Researcher: This site on human Mucin-6 mixes nonpolar side chains with charged groups and loop backbone. A binder must cover it while compensating for the water that polar groups lose.

The target sequence is: GHCSLEGGSFVTTFDARPYRFHGTCTYILLQSPQLPEDGALMAVYDKSGVSHSETSLVAVVYLSRQDKIVISQDEVVTNNGEAKWLPYKTRNITVFRQTSTHLQMATSFGLELVVQLRPIFQAYVTVGPQFRGQTRGLCGNFNGDTTDDFTTSMGIAEGTASLFVDSWRAGNCPAALERETDPCS

The starting minibinder, of 85 residues, is: SMKRIRVTIIVEGDVEKILEASDKIYEIAEELGVSVHYYKRDEDGKNTVVIWVEGDEEKVKEFVERVREILKELGAKVEVDEDEL

Folding the sequences together gives this model.
Amino acid sequence: GHCSLEGGSFVTTFDARPYRFHGTCTYILLQSPQLPEDGALMAVYDKSGVSHSETSLVAVVYLSRQDKIVISQDEVVTNNGEAKWLPYKTRNITVFRQTSTHLQMATSFGLELVVQLRPIFQAYVTVGPQFRGQTRGLCGNFNGDTTDDFTTSMGIAEGTASLFVDSWRAGNCPAALERETDPCS
Amino acid sequence: SMKRIRVTIIVEGDVEKILEASDKIYEIAEELGVSVHYYKRDEDGKNTVVIWVEGDEEKVKEFVERVREILKELGAKVEVDEDEL
Repeated sequence: GHCSLEGGSFVTTFDARPYRFHGTCTYILLQSPQLPEDGALMAVYDKSGVSHSETSLVAVVYLSRQDKIVISQDEVVTNNGEAKWLPYKTRNITVFRQTSTHLQMATSFGLELVVQLRPIFQAYVTVGPQFRGQTRGLCGNFNGDTTDDFTTSMGIAEGTASLFVDSWRAGNCPAALERETDPCS
Repeated sequence: SMKRIRVTIIVEGDVEKILEASDKIYEIAEELGVSVHYYKRDEDGKNTVVIWVEGDEEKVKEFVERVREILKELGAKVEVDEDEL
């Protein structure tokens, strides 16, 4: 299964459903019982420098009970707040420079993440077949059916990307309604 | 204190009520200057909310105490684990 996070807050789910959203928060990209130690992959979005109220990906975070690996647009990789020299290896995770513009996080549990650092910060998530039907978050549920990929954190299938994305908010950020009423955004 | 810690809070209960409290929990996090992440998970047919909070040790402990009280008032079962950083 493949999920992509591309410029301008475009997402394509594991079931190939494309959507776009505008948000300035941390969101759950992928969670699954297949991720050890309560693991979750998260995406951080912020306002783009083009000032059109658009948002873009600024970091990808893998969080578990043991690790908080952050790959950010400033090209720094940290674990639990400490900058790491690449290649960086834990028992289950290896982060390495794939090319001059791409980093890869490979894992023993079937999750692979490729991060394009330049010219635009983008991310590509690949999961093994054991994840089929067992994923939740912005990347959808990986069940082969695009009609329920907008399933919220409460298990409700929504027809709009904005309600779906807001339900997967996972960090310190204002409520989506406040952002919608801001005259400067 | 200058020490930074991370705490994981596992919450079982009425998930809708717990998530409705999220704005107040975010307000407490901003007041105390701590970083908070949330998600809901399904474990063995039970819905739980996982909260990670990270920051200065004294502020994180105050966050946990205040949030635990809110969650107890909602009837939630709360487990707290301190994670190593």

Modeller: All structures and binding effects here are computed predictions, not experimental findings.

Researcher: What does the binder replacement L85S do?

Modeller: L85 ends the chain in a loop, and its contacts are unknown because the starting design cannot be placed reliably on the target. The predicted effect is negative. The serine design has no dependable placement either, so contacts offer no explanation. The start remains the running best.

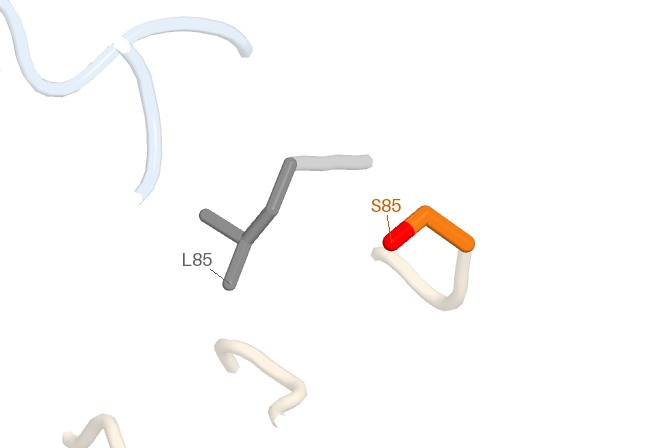
L85S, with the old binder laid onto the new pose, the old side chain gray and the new orange; target residues, otherwise blue, are too distant to be drawn. Throughout, dashed lines are the polar contacts of just the one model drawn; the text counts only contacts that most of the models share.

Researcher: And Y38V, in the binder's second strand?

Modeller: Y38 likewise has no assignable contacts. The modelled interaction gets much stronger, and this becomes the running best. The binder now takes a definite position, with V38 just brushing target R169 and A170. Valine suits strands, and probably allows a close approach that the bulky tyrosine obstructs.

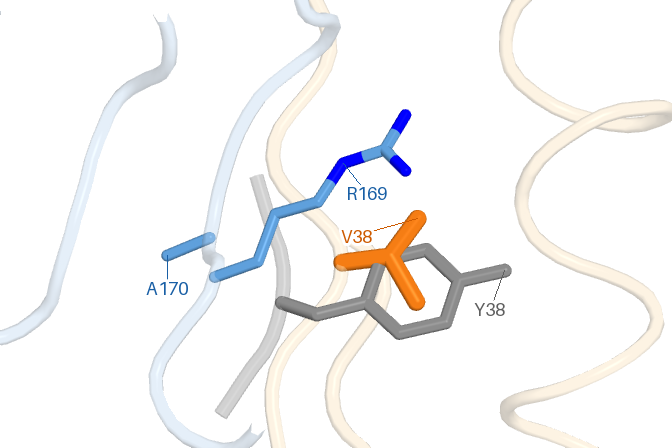
Y38V beside target R169 and A170.

Researcher: What about E54N, in the third strand?

Modeller: E54 only grazes target N80. The replacement is predicted to weaken binding greatly and is dropped. The binder loses its reliable placement, which so light a contact does not readily explain.

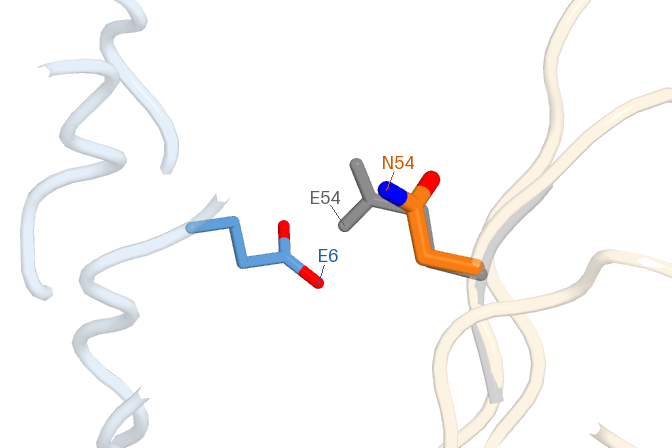
E54N near target E6, with the old binder laid onto the new pose.

Researcher: How does I10D+S35W fare?

Modeller: I10, in the first strand, lightly touches target R65, while S35, in the second, hydrogen-bonds to target K68. The predicted effect is strongly negative, so neither is kept. No trustworthy complex emerges. Aspartate may destabilize the strand, and tryptophan removes the hydroxyl that meets the lysine, but their effects cannot be separated.

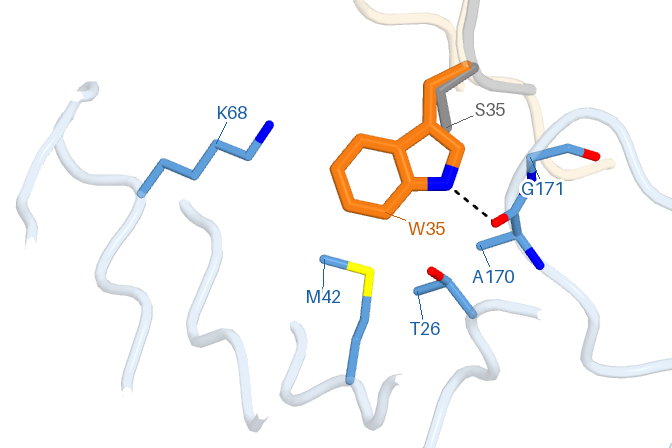
S35W with target T26, M42, K68, A170 and G171, the old binder laid onto the new pose.

Researcher: What happens with Y26I+S35E?

Modeller: Binder Y26, in the first helix, rests against target R169, G171 and N172 and hydrogen-bonds to the G171 backbone. S35 has its bond to target K68. This pair is predicted to impair binding severely, leaving the running best unchanged. The placement becomes uncertain. Isoleucine lacks tyrosine's reach and hydroxyl, a plausible cause, though this design does not isolate it.

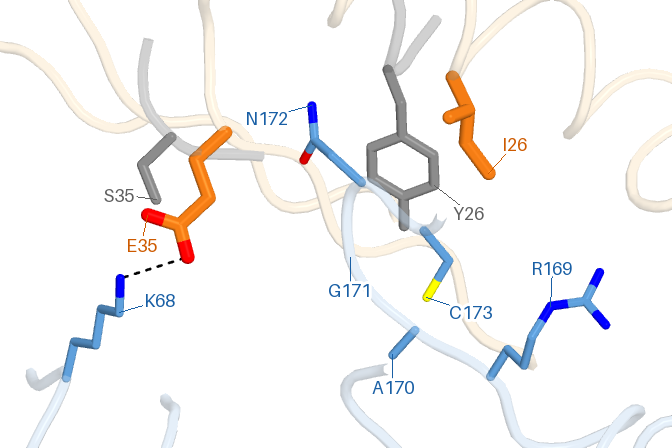
Y26I+S35E with target K68 and the stretch from R169 to C173.

Researcher: And S35E+K40Q?

Modeller: S35 again starts bonded to target K68. K40, in the same strand, lies against target S153 and M154, bonds through its backbone to Q31, and sits near the positive R136. The pair is predicted to strengthen binding, and both are carried forward.

E35 forms a salt bridge with target K68. Q40 keeps the backbone bond and hydrogen-bonds to target S153, although elsewhere binder D23 loses a salt bridge to target R169. Better charge matching at either replaced position could explain the gain. Since E35 is tolerated here, Y26I looks the likelier problem in the previous design.

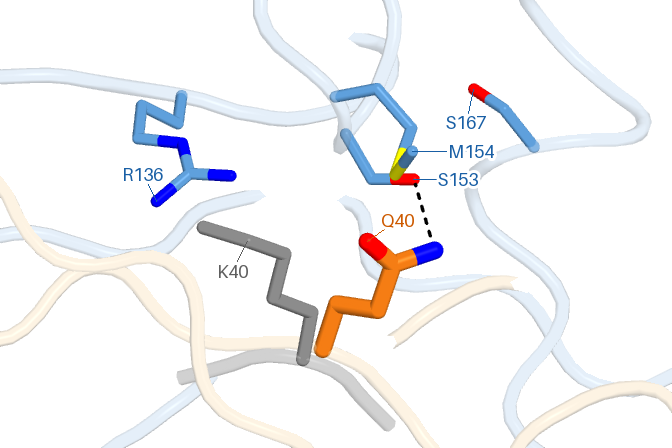
K40Q among target R136, S153, M154 and S167.

Researcher: What does T8Y do in the first strand?

Modeller: T8 sits against target R65. Predicted binding is essentially unchanged, so threonine stays. Tyrosine keeps that contact and hydrogen-bonds to the backbone of target S64, while binder E16 loses touch with target M154. The new bond may only repay the cost of displacing water.

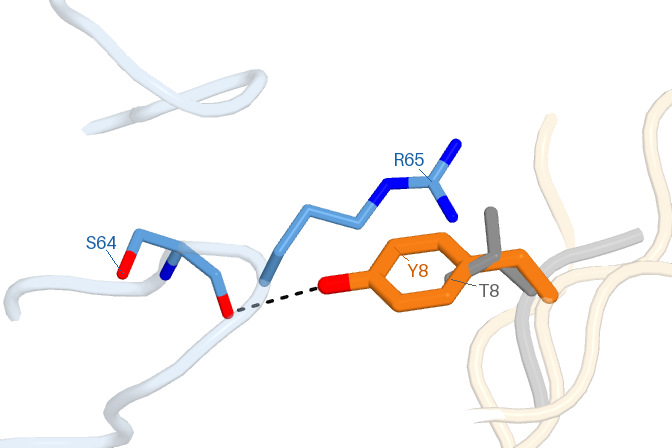
T8Y beside target S64 and R65.

Researcher: And T8W?

Modeller: Starting from the same threonine contact with target R65, the predicted effect is positive, and W8 joins the running best. It spreads across target L63, S64 and R65, suggesting that broad surface coverage matters here. Contacts shift elsewhere too, with binder Q40 switching its hydrogen bond from target S153 to R136.

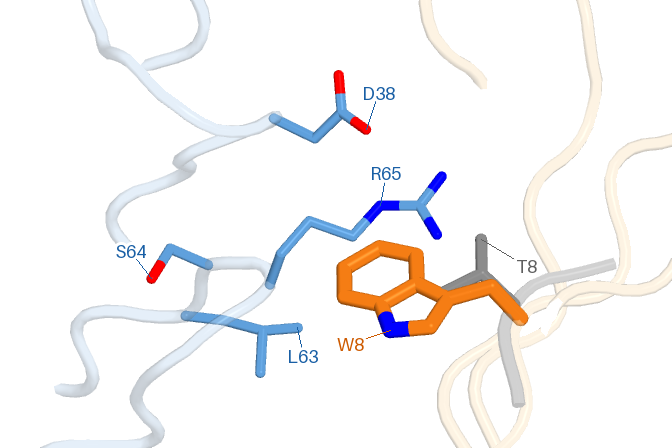
T8W with target D38, L63, S64 and R65.

Researcher: What comes of V38A+D81E?

Modeller: Binder V38 skims target R169, A170 and G171, and D81, in the fourth strand, forms a salt bridge with target R65. The modelled interaction gets weaker, so both are set aside. E81 retains the bridge, and A38 still brushes target R169 and A170. Alanine may support the strand less well, or the longer glutamate may cost more to hold still; the contacts do not settle it.

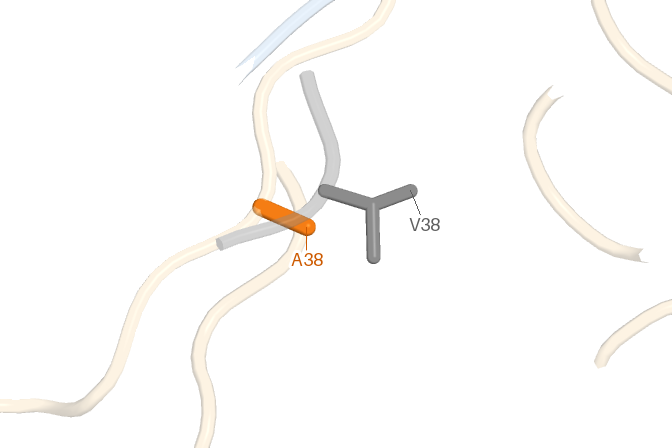
V38A, with no target residue close enough to be drawn.

Researcher: How about H37L, in the second strand?

Modeller: H37 touches target M42 and hydrogen-bonds to target K68 and the A170 backbone. The predicted effect is about neutral, and histidine stays. Leucine contacts target T26, M42 and A170 without those bonds, so added nonpolar contact may roughly offset the lost polar interactions.

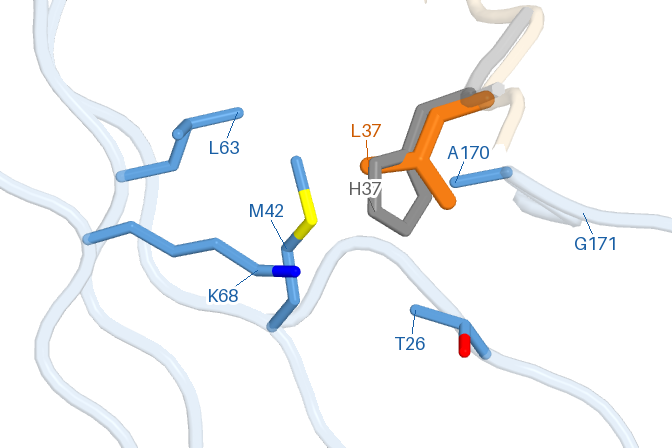
H37L amid target T26, M42, L63, K68 and A170.

Researcher: And W8F+H37F?

Modeller: W8 covers target L63, S64 and R65, while H37 meets target M42, K68 and A170. Together the replacements are predicted to weaken binding, and neither is retained. F37 reaches target T26, M42, L63, K68 and A170 but cannot make histidine's hydrogen bonds, and F8 touches only target R65. Either loss might outweigh the wider contact at position 37.

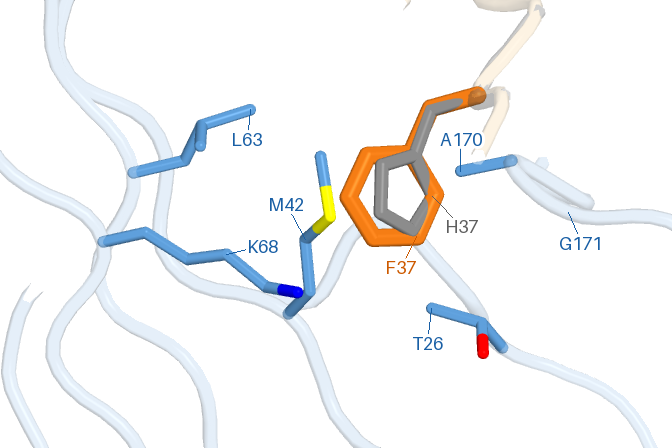
H37F amid target T26, M42, L63, K68 and A170.

Researcher: What about H37Y+N47L?

Modeller: H37 has those same contacts, and N47, in the third strand, has no consistent target partner. The pair is predicted to improve binding slightly and becomes the running best.

Y37 touches the same target residues as phenylalanine while also hydrogen-bonding to K68. L47 meets target M154, and binder V38 gains a backbone-to-backbone hydrogen bond with target A170, as it also does in the phenylalanine design. A ring bearing a hydroxyl may suit this mixed patch, and leucine is a natural partner for methionine, but neither replacement can take sole credit.

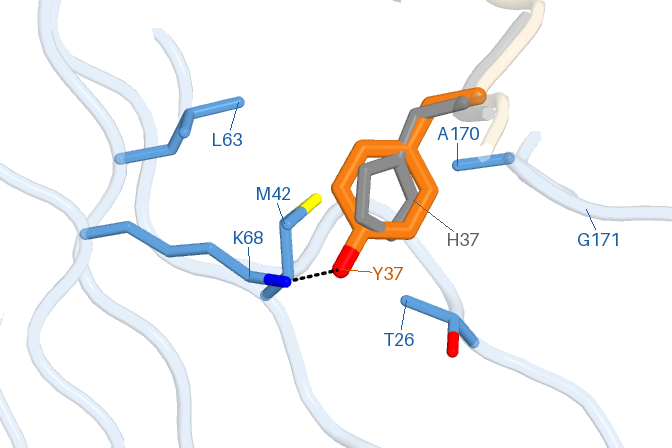
H37Y amid target T26, M42, L63, K68 and A170.

Researcher: What does Y37D do?

Modeller: Y37 spans target T26, M42, L63, K68 and A170. The modelled interaction gets far weaker, so tyrosine stays. The aspartate design has no reliable placement. Despite the nearby lysine, a short, charged side chain probably leaves the nonpolar surface uncovered and is costly to bury.

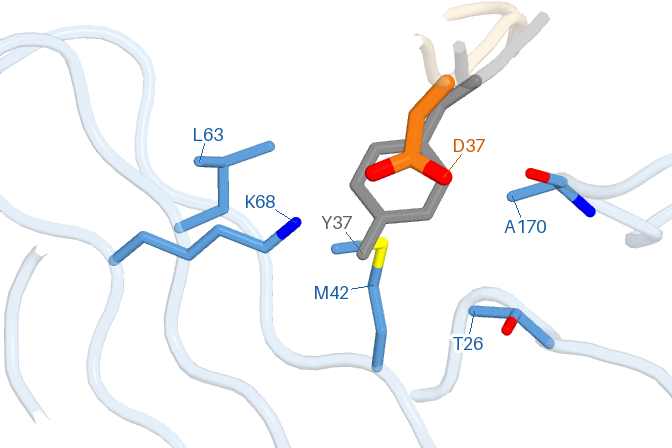
Y37D amid target T26, M42, L63, K68 and A170.

Researcher: And Y26L+E35W?

Modeller: Binder Y26 lies against target G171 and N172, bonding to the G171 backbone, and E35 pairs with target K68. The predicted effect is negative, and the running best stands. L26 keeps both contacts without the hydrogen bond, while W35 gives up the salt bridge and rests on target R179 and E180. The new contacts apparently fail to compensate for one or both polar losses.

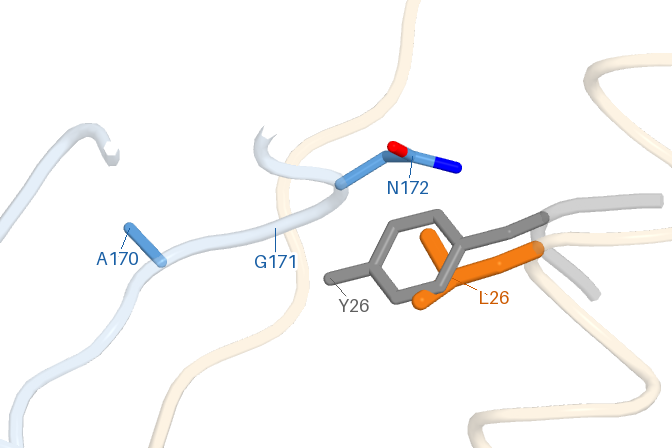
Y26L beside target A170, G171 and N172.

Researcher: Which design is best overall?

Modeller: The one carrying T8W+S35E+H37Y+Y38V+K40Q+N47L, which is predicted to bind far more strongly than the start.

Its sequence is: SMKRIRVWIIVEGDVEKILEASDKIYEIAEELGVEVYVYQRDEDGKLTVVIWVEGDEEKVKEFVERVREILKELGAKVEVDEDEL

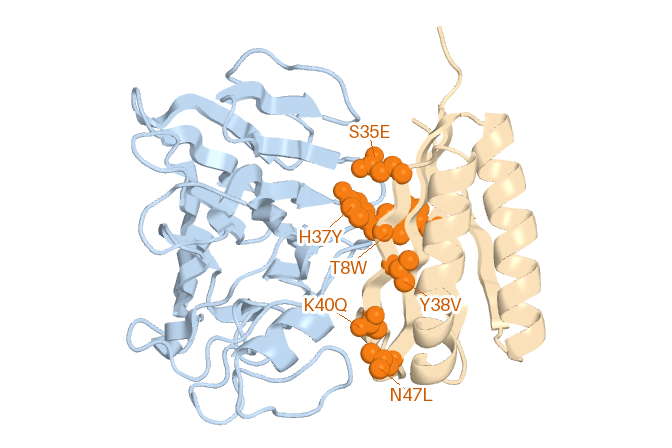
The final complex, with the target pale blue, the binder pale orange and side chains that differ from the start as orange spheres.

Researcher: So what does this target want from a binder?

Modeller: The predictions favor an interface built around the binder's second strand. That means an acid at 35 for target K68, tyrosine at 37 to cover target M42 and L63 while bonding to K68, and a compact valine at 38, whose backbone meets target A170. A neutral polar residue at 40 suits target S153 and R136. The same strand places Y39 against target I28 and pairs R41 with target D38, though neither position is varied.

Around it, they favor tryptophan at 8 over target L63 to R65, tyrosine at 26 for the target's G171 backbone, leucine at 47 by target M154, and aspartate at 81 for target R65. The preferences at 26, 35, 40, 47 and 81, and for tyrosine over histidine at 37, rest on paired replacements.

They argue against tyrosine at 38, aspartate at 37 and asparagine at 54, and, more tentatively, against tryptophan at 35 or a positive charge beside target R136.